Scientist: How does a binder grip a mostly helical surface where charged side chains, largely acidic, surround aromatic and aliphatic ones? That is the problem posed by this site on the addiction module toxin RelE from Micrococcales.

The target sequence is: MKPLDFSPLADEKWAYIVEHDRKLAEAIDPVFDRIESGALPGQMFDNHARFTTVRVHGRDEICAVVWEVKDDHLYVVYVGRSPVS

The starting nanobody is: QVQLVESGGGSVQAGGSLRLSCAASGTVSLIEIMGWFRQAPGKEREGVAALATGDGTTYYADSVKGRFTVSLDNAKNTVYLQMNSLKPEDTALYYCAARNIFRPENPVNFNAYYWGQGTQVTVSA

Predicted starting complex, target first:
């Protein structure tokens, strides 16, 4: 199992979400577990990146998590509003 | 944006004590659980002790209950692991770990986002 690591941008966005939108943070947090365990392979995004989408039940806004698979870790490069919406 | 730095590892004889420290910096106010993991050579990393930062509740692996105590100094943003009655089986690389969201289902073996580089503890017979 490869540990998760965050780019500086993703870390900043994640910290903002944790601080200001608890319900969204709680919806995203289990996704990180599933990515780390390998239970969520994601869809291909931009050659070497994978993504998944996340929404809070009852909200229209769609958020995305984008990550890269590295040799010794999984590298989260984006957390936030989905670029397709 | 959280950095964790462990210190306090070393060598002791069985029955001895050590105290590990983990200094946290960065956005530490957003951390809801901190804890200690260990990994012996050829074994999987395992949770040892954890502390929920909201109410101070502590959690321990069965193998260390009664011997280890985890605590937090909020003024210094430092988590401690007091290890007493050490056994050779406690020999491992010890890691400090943290996560933003606390979920109570598996607090000792929580999936951490932030890790220190580890400090070695060696207990000789």
């Amino acid at each position: 199992m490869k540990p998760l690591d965050f780019s500086p941008l993703a870390d900043e966005k994640w910290a903002y979400i944790v601080e200001h939108d608890r319900k969204l943070a709680e919806a995203i947090d289990p996704v990180f577990d599933r990515i780390e365990s390998g239970a969520l392979p994601g869809q291909m995004f931009d050659n070497h990146a994978r993504f998944t989408t996340v929404r809070v039940h009852g909200r229209d806004e769609i958020c995305a998590v984008v990550w890269e698979v590295k040799d010794d870790h999984l590298y989260v490069v984006y957390v936030g509003r989905s670029p397709v919406s | 944006q959280v950095q964790l730095v462990e210190s306090g590892g070393g060598s002791v004889q069985a029955g001895g004590s050590l105290r590990l420290s983990c200094a946290a910096s960065g956005t530490v106010s957003l951390i809801e659980i901190m804890g200690w993991f260990r990994q012996a050579p050829g074994k999987e990393r395992e949770g040892v002790a954890a502390l929920a930062t909201g109410d101070g509740t502590t959690y321990y692996a069965d193998s260390v209950k009664g011997r280890f105590t985890v605590s937090l100094d909020n003024a210094k943003n430092t988590v401690y692991l007091q290890m007493n009655s050490l056994k050779p089986e406690d020999t491992a690389l010890y890691y400090c770990a943290a996560r933003n969201i606390f979920r109570p289902e598996n607090p000792v073996n929580f999936n951490a986002y932030y890790w220190g580089q580890g400090t070695q503890v060696t207990v000789s017979a």

Colleague: It has to cover the nonpolar groups without burying charges that lack partners. The structures and outcomes I describe are computed, not measured, and real binding may differ. Numbering runs sequentially along each chain, with no antibody scheme. The starting nanobody is our first incumbent, the best design so far, but its placement on the target is too uncertain to assign contacts.

Scientist: Take N100G, which removes an amide side chain from CDR3. Is it affinity-enhancing, affinity-reducing or neutral?

Colleague: Affinity-reducing, by prediction. The placement stays uncertain, so contacts cannot explain it, though glycine may make the loop harder to order.

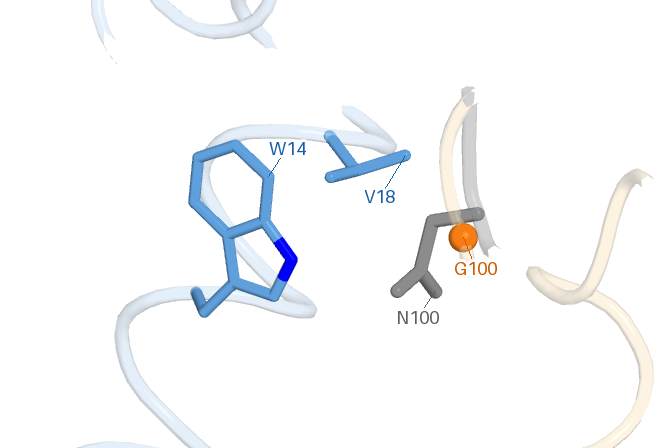
N100G beside target Trp14 and Val18, with the old side chain gray, the new one orange and target residues blue. The close-ups each come from a single predicted structure, whose polar contacts are dashed; the text counts only contacts that most of the models share.

Scientist: True or false: with L30Y, an aromatic ring in CDR1, the nanobody no longer binds as well as the incumbent.

Colleague: True, it is predicted to bind less well. There is no dependable pose to show why.

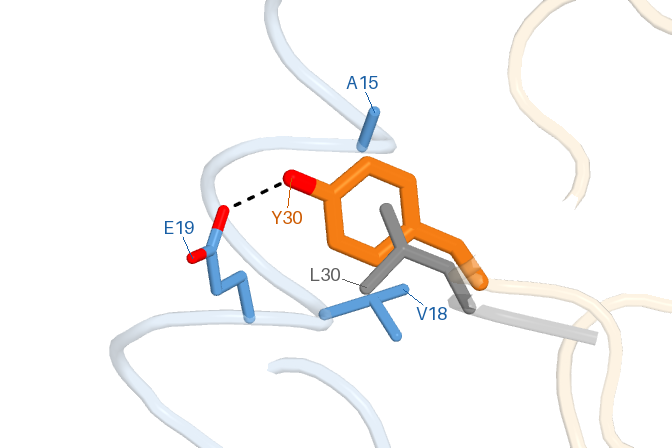
L30Y with target Ala15, Val18 and Glu19.

Scientist: I101R exchanges a branched hydrocarbon in CDR3 for a positive charge. Does that design bind more tightly?

Colleague: No, modelled binding is weaker, and the nanobody still finds no definite position, even though the site is acidic.

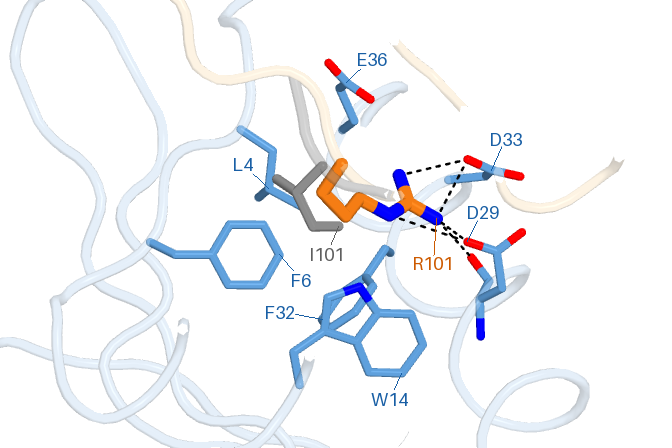
I101R near target Trp14, Asp29 and Asp33, with the old binder laid onto the new pose.

Scientist: With lysine there instead, I101K, would it hold on more firmly?

Colleague: No, less firmly in the prediction, again without a reliable pose. Apparently positive charge at this position is not enough to engage the target.

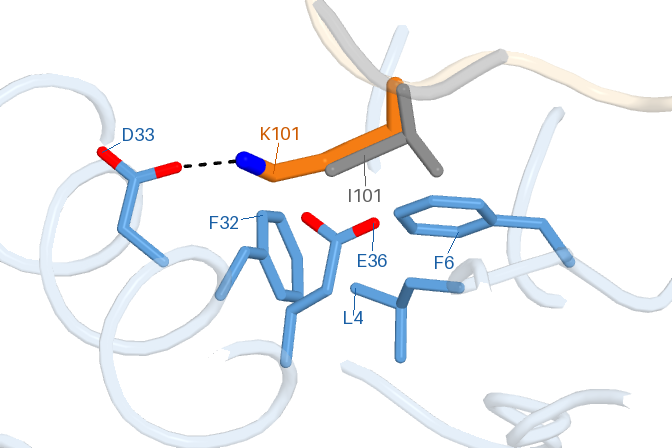
I101K near target Phe32, Asp33 and Glu36, with the old binder superimposed on the new pose.

Scientist: Would you expect L30Y+R99L, the CDR1 tyrosine plus a leucine replacing a CDR3 arginine, to loosen the hold?

Colleague: Yes, the computed hold loosens. No contacts can be trusted, and since L30Y also loses alone, I cannot assign the leucine's share.

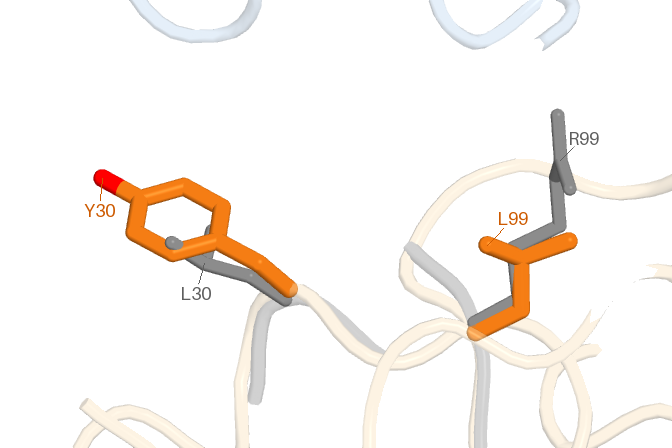
L30Y+R99L, with the old binder laid onto the new pose and no target residue close enough to draw.

Scientist: How would you categorise E32W+N111K, which puts a bulky ring in place of a CDR1 acid and adds a lysine to CDR3?

Colleague: As affinity-reducing, in the prediction. The nanobody becomes more positive, but how it sits remains unresolved.

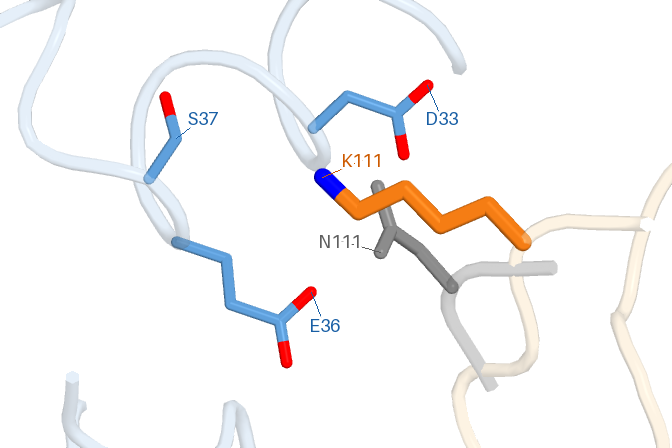
N111K with target Asp33, Glu36 and Ser37.

Scientist: E32D+I101N shortens that acid and makes the binder's position 101 polar. True or false: it binds less well than the incumbent.

Colleague: True, as modelled. With no credible arrangement of the complex, either mutation could be responsible.

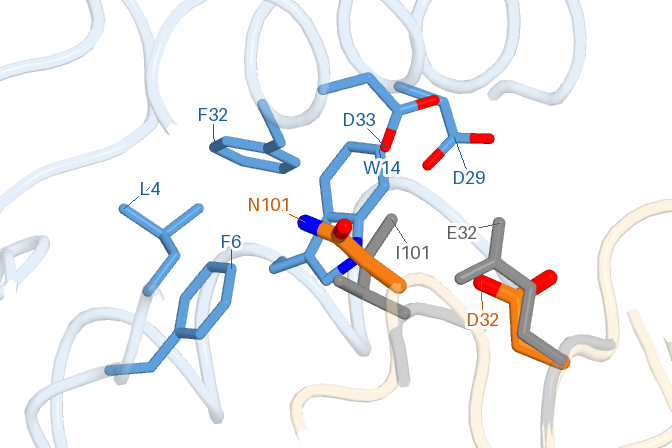
E32D+I101N with target Trp14, Asp29 and Asp33, the old binder overlaid on the new pose.

Scientist: Does R99Q, which keeps that CDR3 position polar but removes its charge, bind more tightly?

Colleague: No, predicted binding is weaker. That hints that the arginine's charge or reach is useful, although no partner can be identified.

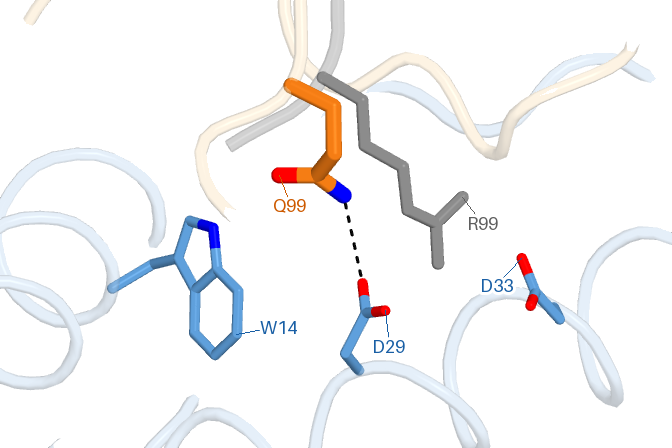
R99Q with target Trp14, Asp29 and Asp33.

Scientist: Would E32L+Y113R hold more firmly, with leucine for the CDR1 acid and arginine for a tyrosine late in CDR3?

Colleague: No, it is expected to hold less firmly, and its placement is unclear. The starting sequence remains the incumbent.

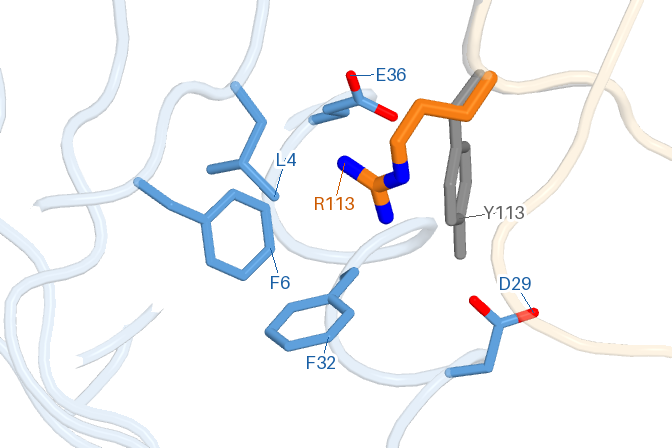
Y113R near target Phe6, Asp29 and Glu36, with the old binder laid onto the new pose.

Scientist: Would you expect Y113R alone to loosen the hold?

Colleague: No, it tightens the predicted hold, and a well-defined pose appears. The binder's Arg113 lies against target Phe6 and forms salt bridges with target Asp33 and Glu36. Arginine probably suits this spot because it can rest on a ring while pairing with nearby acids, whereas tyrosine offers no positive charge. This becomes the incumbent. The previous design differs from it only by E32L, which marks that mutation as harmful here.

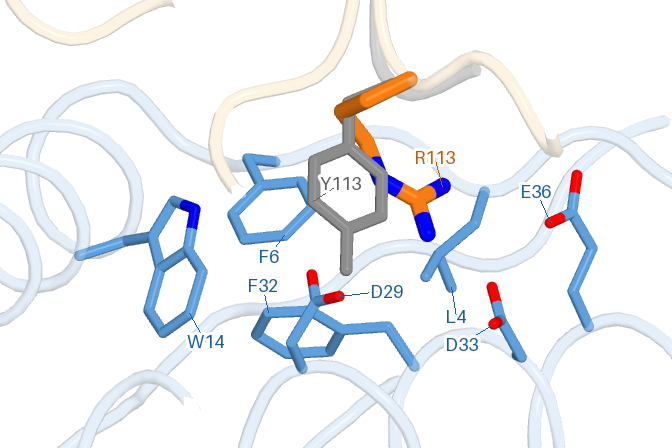
Y113R with target Phe6, Phe32, Asp33 and Glu36.

Scientist: In this incumbent, the binder's Glu32 forms a salt bridge with target Arg22. How would you categorise E32P?

Colleague: Strongly affinity-reducing, by prediction, and the defined pose is lost. Proline cannot pair with arginine, and its ring may also distort CDR1.

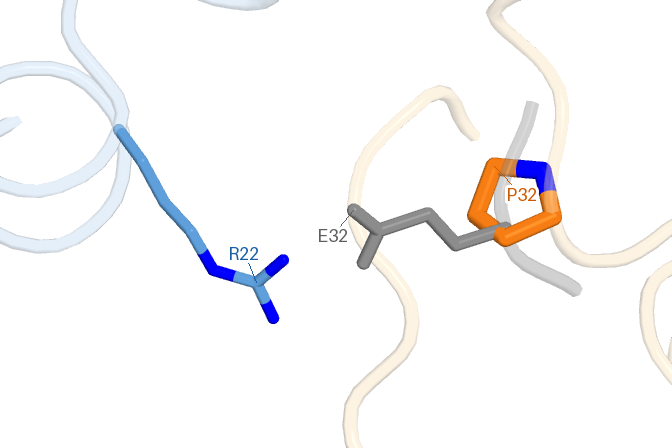
E32P with target Arg22.

Scientist: The binder's Ile101 rests on target Asp29, while its Arg103 pairs with target Asp29 and Asp33. True or false: I101Q+R103Q binds less well.

Colleague: True, far less well as computed, with no reliable placement. The glutamines remove both a hydrophobic surface and a charge, and either loss could matter.

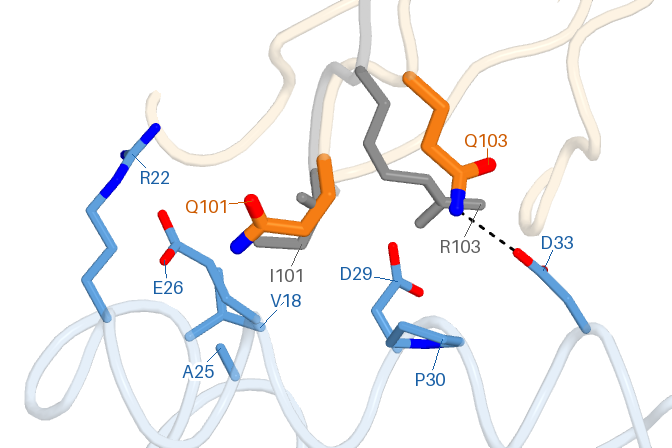
I101Q+R103Q with target Ala25, Glu26, Asp29 and Asp33.

Scientist: The binder's Arg99 also bridges to target Asp29 and Asp33, and hydrogen-bonds to the Asp29 backbone. Does R99N+I101L, which also reshapes the isoleucine resting on Asp29, bind more tightly?

Colleague: No, modelled binding is weaker and the pose becomes uncertain. Short, neutral asparagine probably cannot serve those acids, though the leucine may contribute.

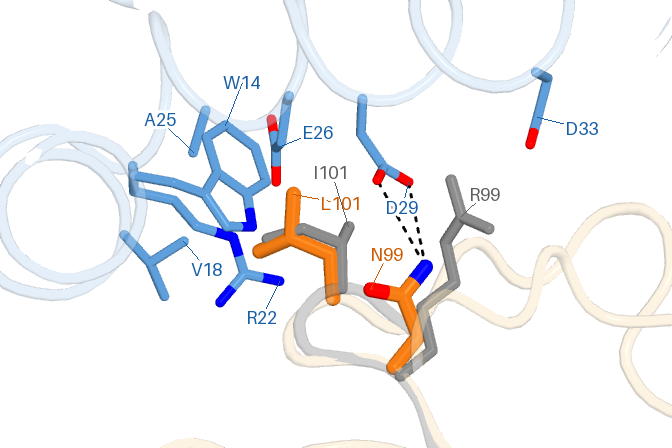
R99N+I101L with target Ala25, Asp29 and Asp33.

Scientist: In CDR3, Asn111 only grazes target Asp33, and Tyr114 just brushes target Asp11 and Trp14. Would N111G+Y114N hold more firmly?

Colleague: Yes, far more firmly in the prediction. Asn114 hydrogen-bonds to target Asp11, while Gly111 skims target Asp33 and Glu36. Elsewhere, the binder's Ile101 gains packing against target Ala25 and Glu26, and framework Glu44 hydrogen-bonds to the backbone of target Met1, although Arg99 loses its backbone bond. Smaller side chains may let the nanobody settle closer, but neither mutation can take the credit alone. Both join Y113R in the incumbent.

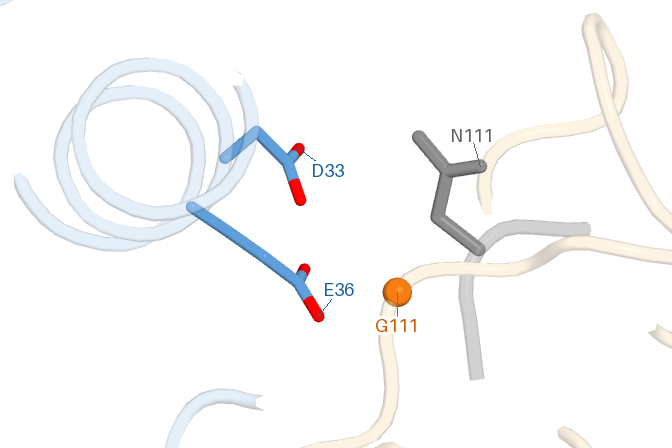
N111G with target Asp33 and Glu36.

Scientist: The binder's Arg103 now makes only glancing contact with target Asp29, Pro30 and Asp33. Would you expect R103P to loosen the hold?

Colleague: No, the computed hold tightens greatly, and R103P is carried forward. Pro103 has no persistent contact with the target, so contacts do not explain the gain. Proline may stiffen CDR3 in a useful shape, or removing the arginine may ease crowding of positive charge near the binder's Arg99 and Arg113.

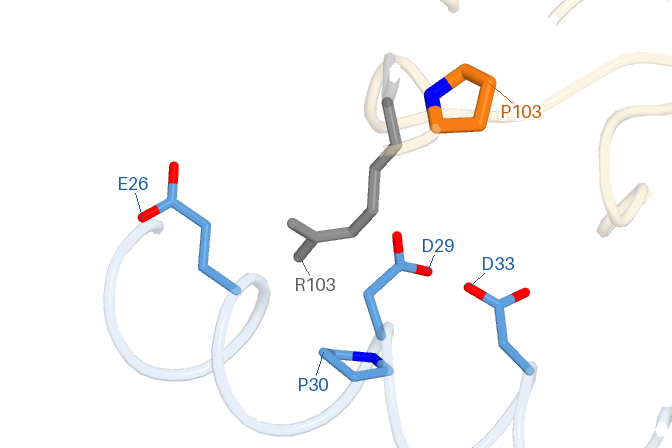
R103P with target Glu26, Asp29, Pro30 and Asp33.

Scientist: The binder's Glu32 still pairs with target Arg22, and Ile101 lies across target Ala25, Glu26 and Asp29. Which category fits E32L+I101T?

Colleague: Strongly affinity-reducing, as modelled. Leu32 meets target Val18, Thr101 moves to target Trp14, and the binder's Phe102 leans on target Arg22. Meanwhile its Leu30 leaves target Val18 and Glu19, and its Asn100 leaves Val18. The interface seems to shift, with new packing that fails to repay the lost contacts.

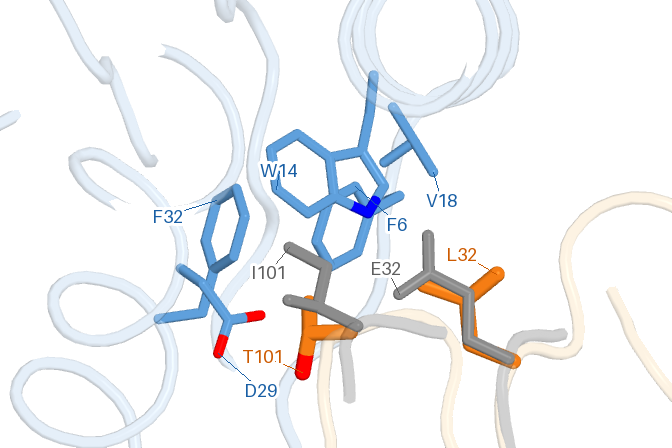
E32L+I101T with target Trp14, Val18 and Asp29, the old binder overlaid on the new pose.

Scientist: R99N+I101V trims that same isoleucine and replaces the arginine paired with target Asp29 and Asp33. True or false: it falls short of the incumbent.

Colleague: True, predicted binding is much weaker, and the nanobody has no settled position. Both designs containing R99N lose their pose, which points to the salt bridges, but both also alter Ile101.

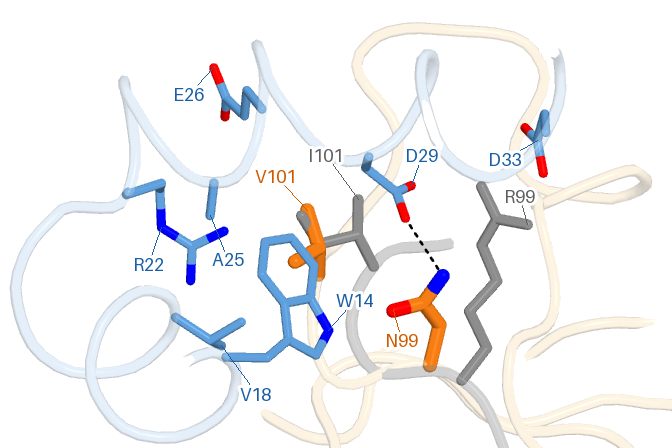
R99N+I101V with target Ala25, Glu26, Asp29 and Asp33.

Scientist: The binder's Asn100 hydrogen-bonds to target Trp14 and sits against Val18, while Gly111 lightly touches target Asp33 and Glu36. Does N100Q+G111N bind more tightly?

Colleague: No, computed binding is far weaker. Gln100 keeps the Val18 contact but loses the hydrogen bond, Asn111 presses on Asp33, and framework Arg45 parts from target Pro3. The longer amide may be misplaced for Trp14, or the restored asparagine may push the loop outward; this design cannot separate the two.

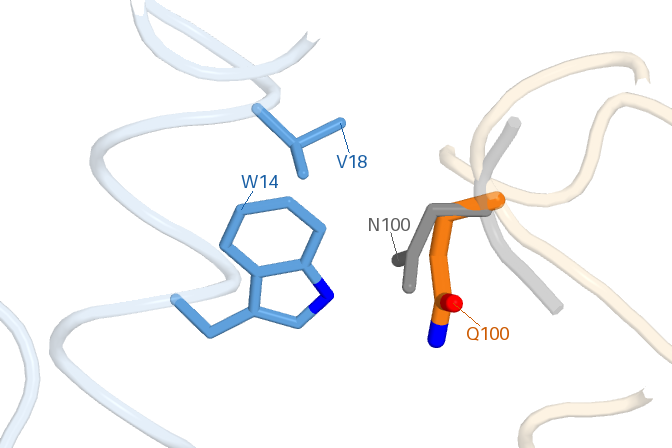
N100Q with target Trp14 and Val18.

Scientist: With E32L alone, replacing the partner of target Arg22, would the incumbent hold more firmly?

Colleague: No, much less firmly, by prediction. Leu32 finds no lasting contact, and the binder's Leu30 loses target Ala15. Its Thr27, Ile101 and Phe102 gain packing against target Glu19, Val18 and Glu26 respectively, but that does not compensate. The salt bridge probably helps keep the loops aligned on the target.

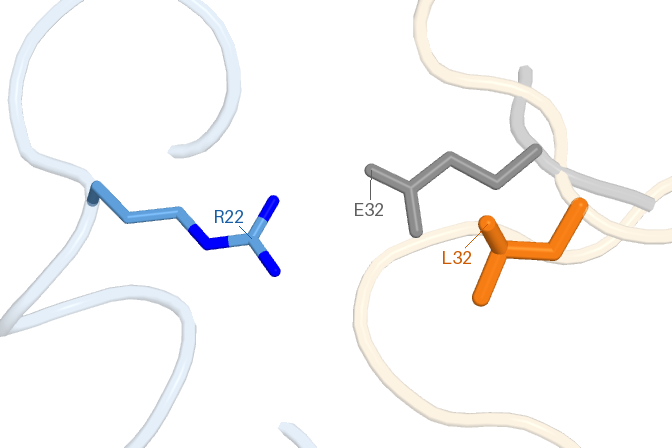
E32L with target Arg22.

Scientist: Which design is best overall?

Colleague: The one carrying R103P+N111G+Y113R+Y114N. It is predicted to bind far better than the start, with a confidently modelled interface.

Its sequence is: QVQLVESGGGSVQAGGSLRLSCAASGTVSLIEIMGWFRQAPGKEREGVAALATGDGTTYYADSVKGRFTVSLDNAKNTVYLQMNSLKPEDTALYYCAARNIFPPENPVNFGARNWGQGTQVTVSA

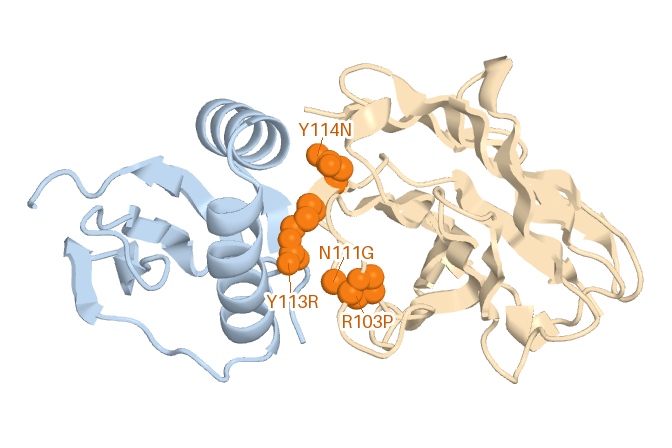
The final complex, with the target pale blue, the binder pale orange and side chains that differ from the start as orange spheres.

Scientist: So what does this target want from a binder?

Colleague: The predictions favor charges placed opposite specific partners. That means arginines at binder positions 99 and 113, which in the final complex both pair with target Asp29 and Asp33, with Arg113 also covering target Phe6 and Phe32. It also means glutamate at binder position 32, facing target Arg22.

Around those anchors, they favor aliphatic packing and short amides. The binder's Leu30 covers target Ala15, Val18 and Glu19, and its Ile101 covers Ala25, Glu26 and Asp29. Its Asn100 and Asn114 hydrogen-bond to target Trp14 and Asp11 respectively, while framework Glu44, Arg45 and Trp115 meet the target's N-terminal stretch. Proline at 103 and glycine at 111 may help through loop shape, though Gly111 and Asn114 are supported only as a pair.

The predictions argue against removing the charge at binder position 32 or 99, putting tyrosine at 30 or glycine at 100, and making 101 basic. Even on this acidic surface, a positive side chain appears useful only where it fits against its partners.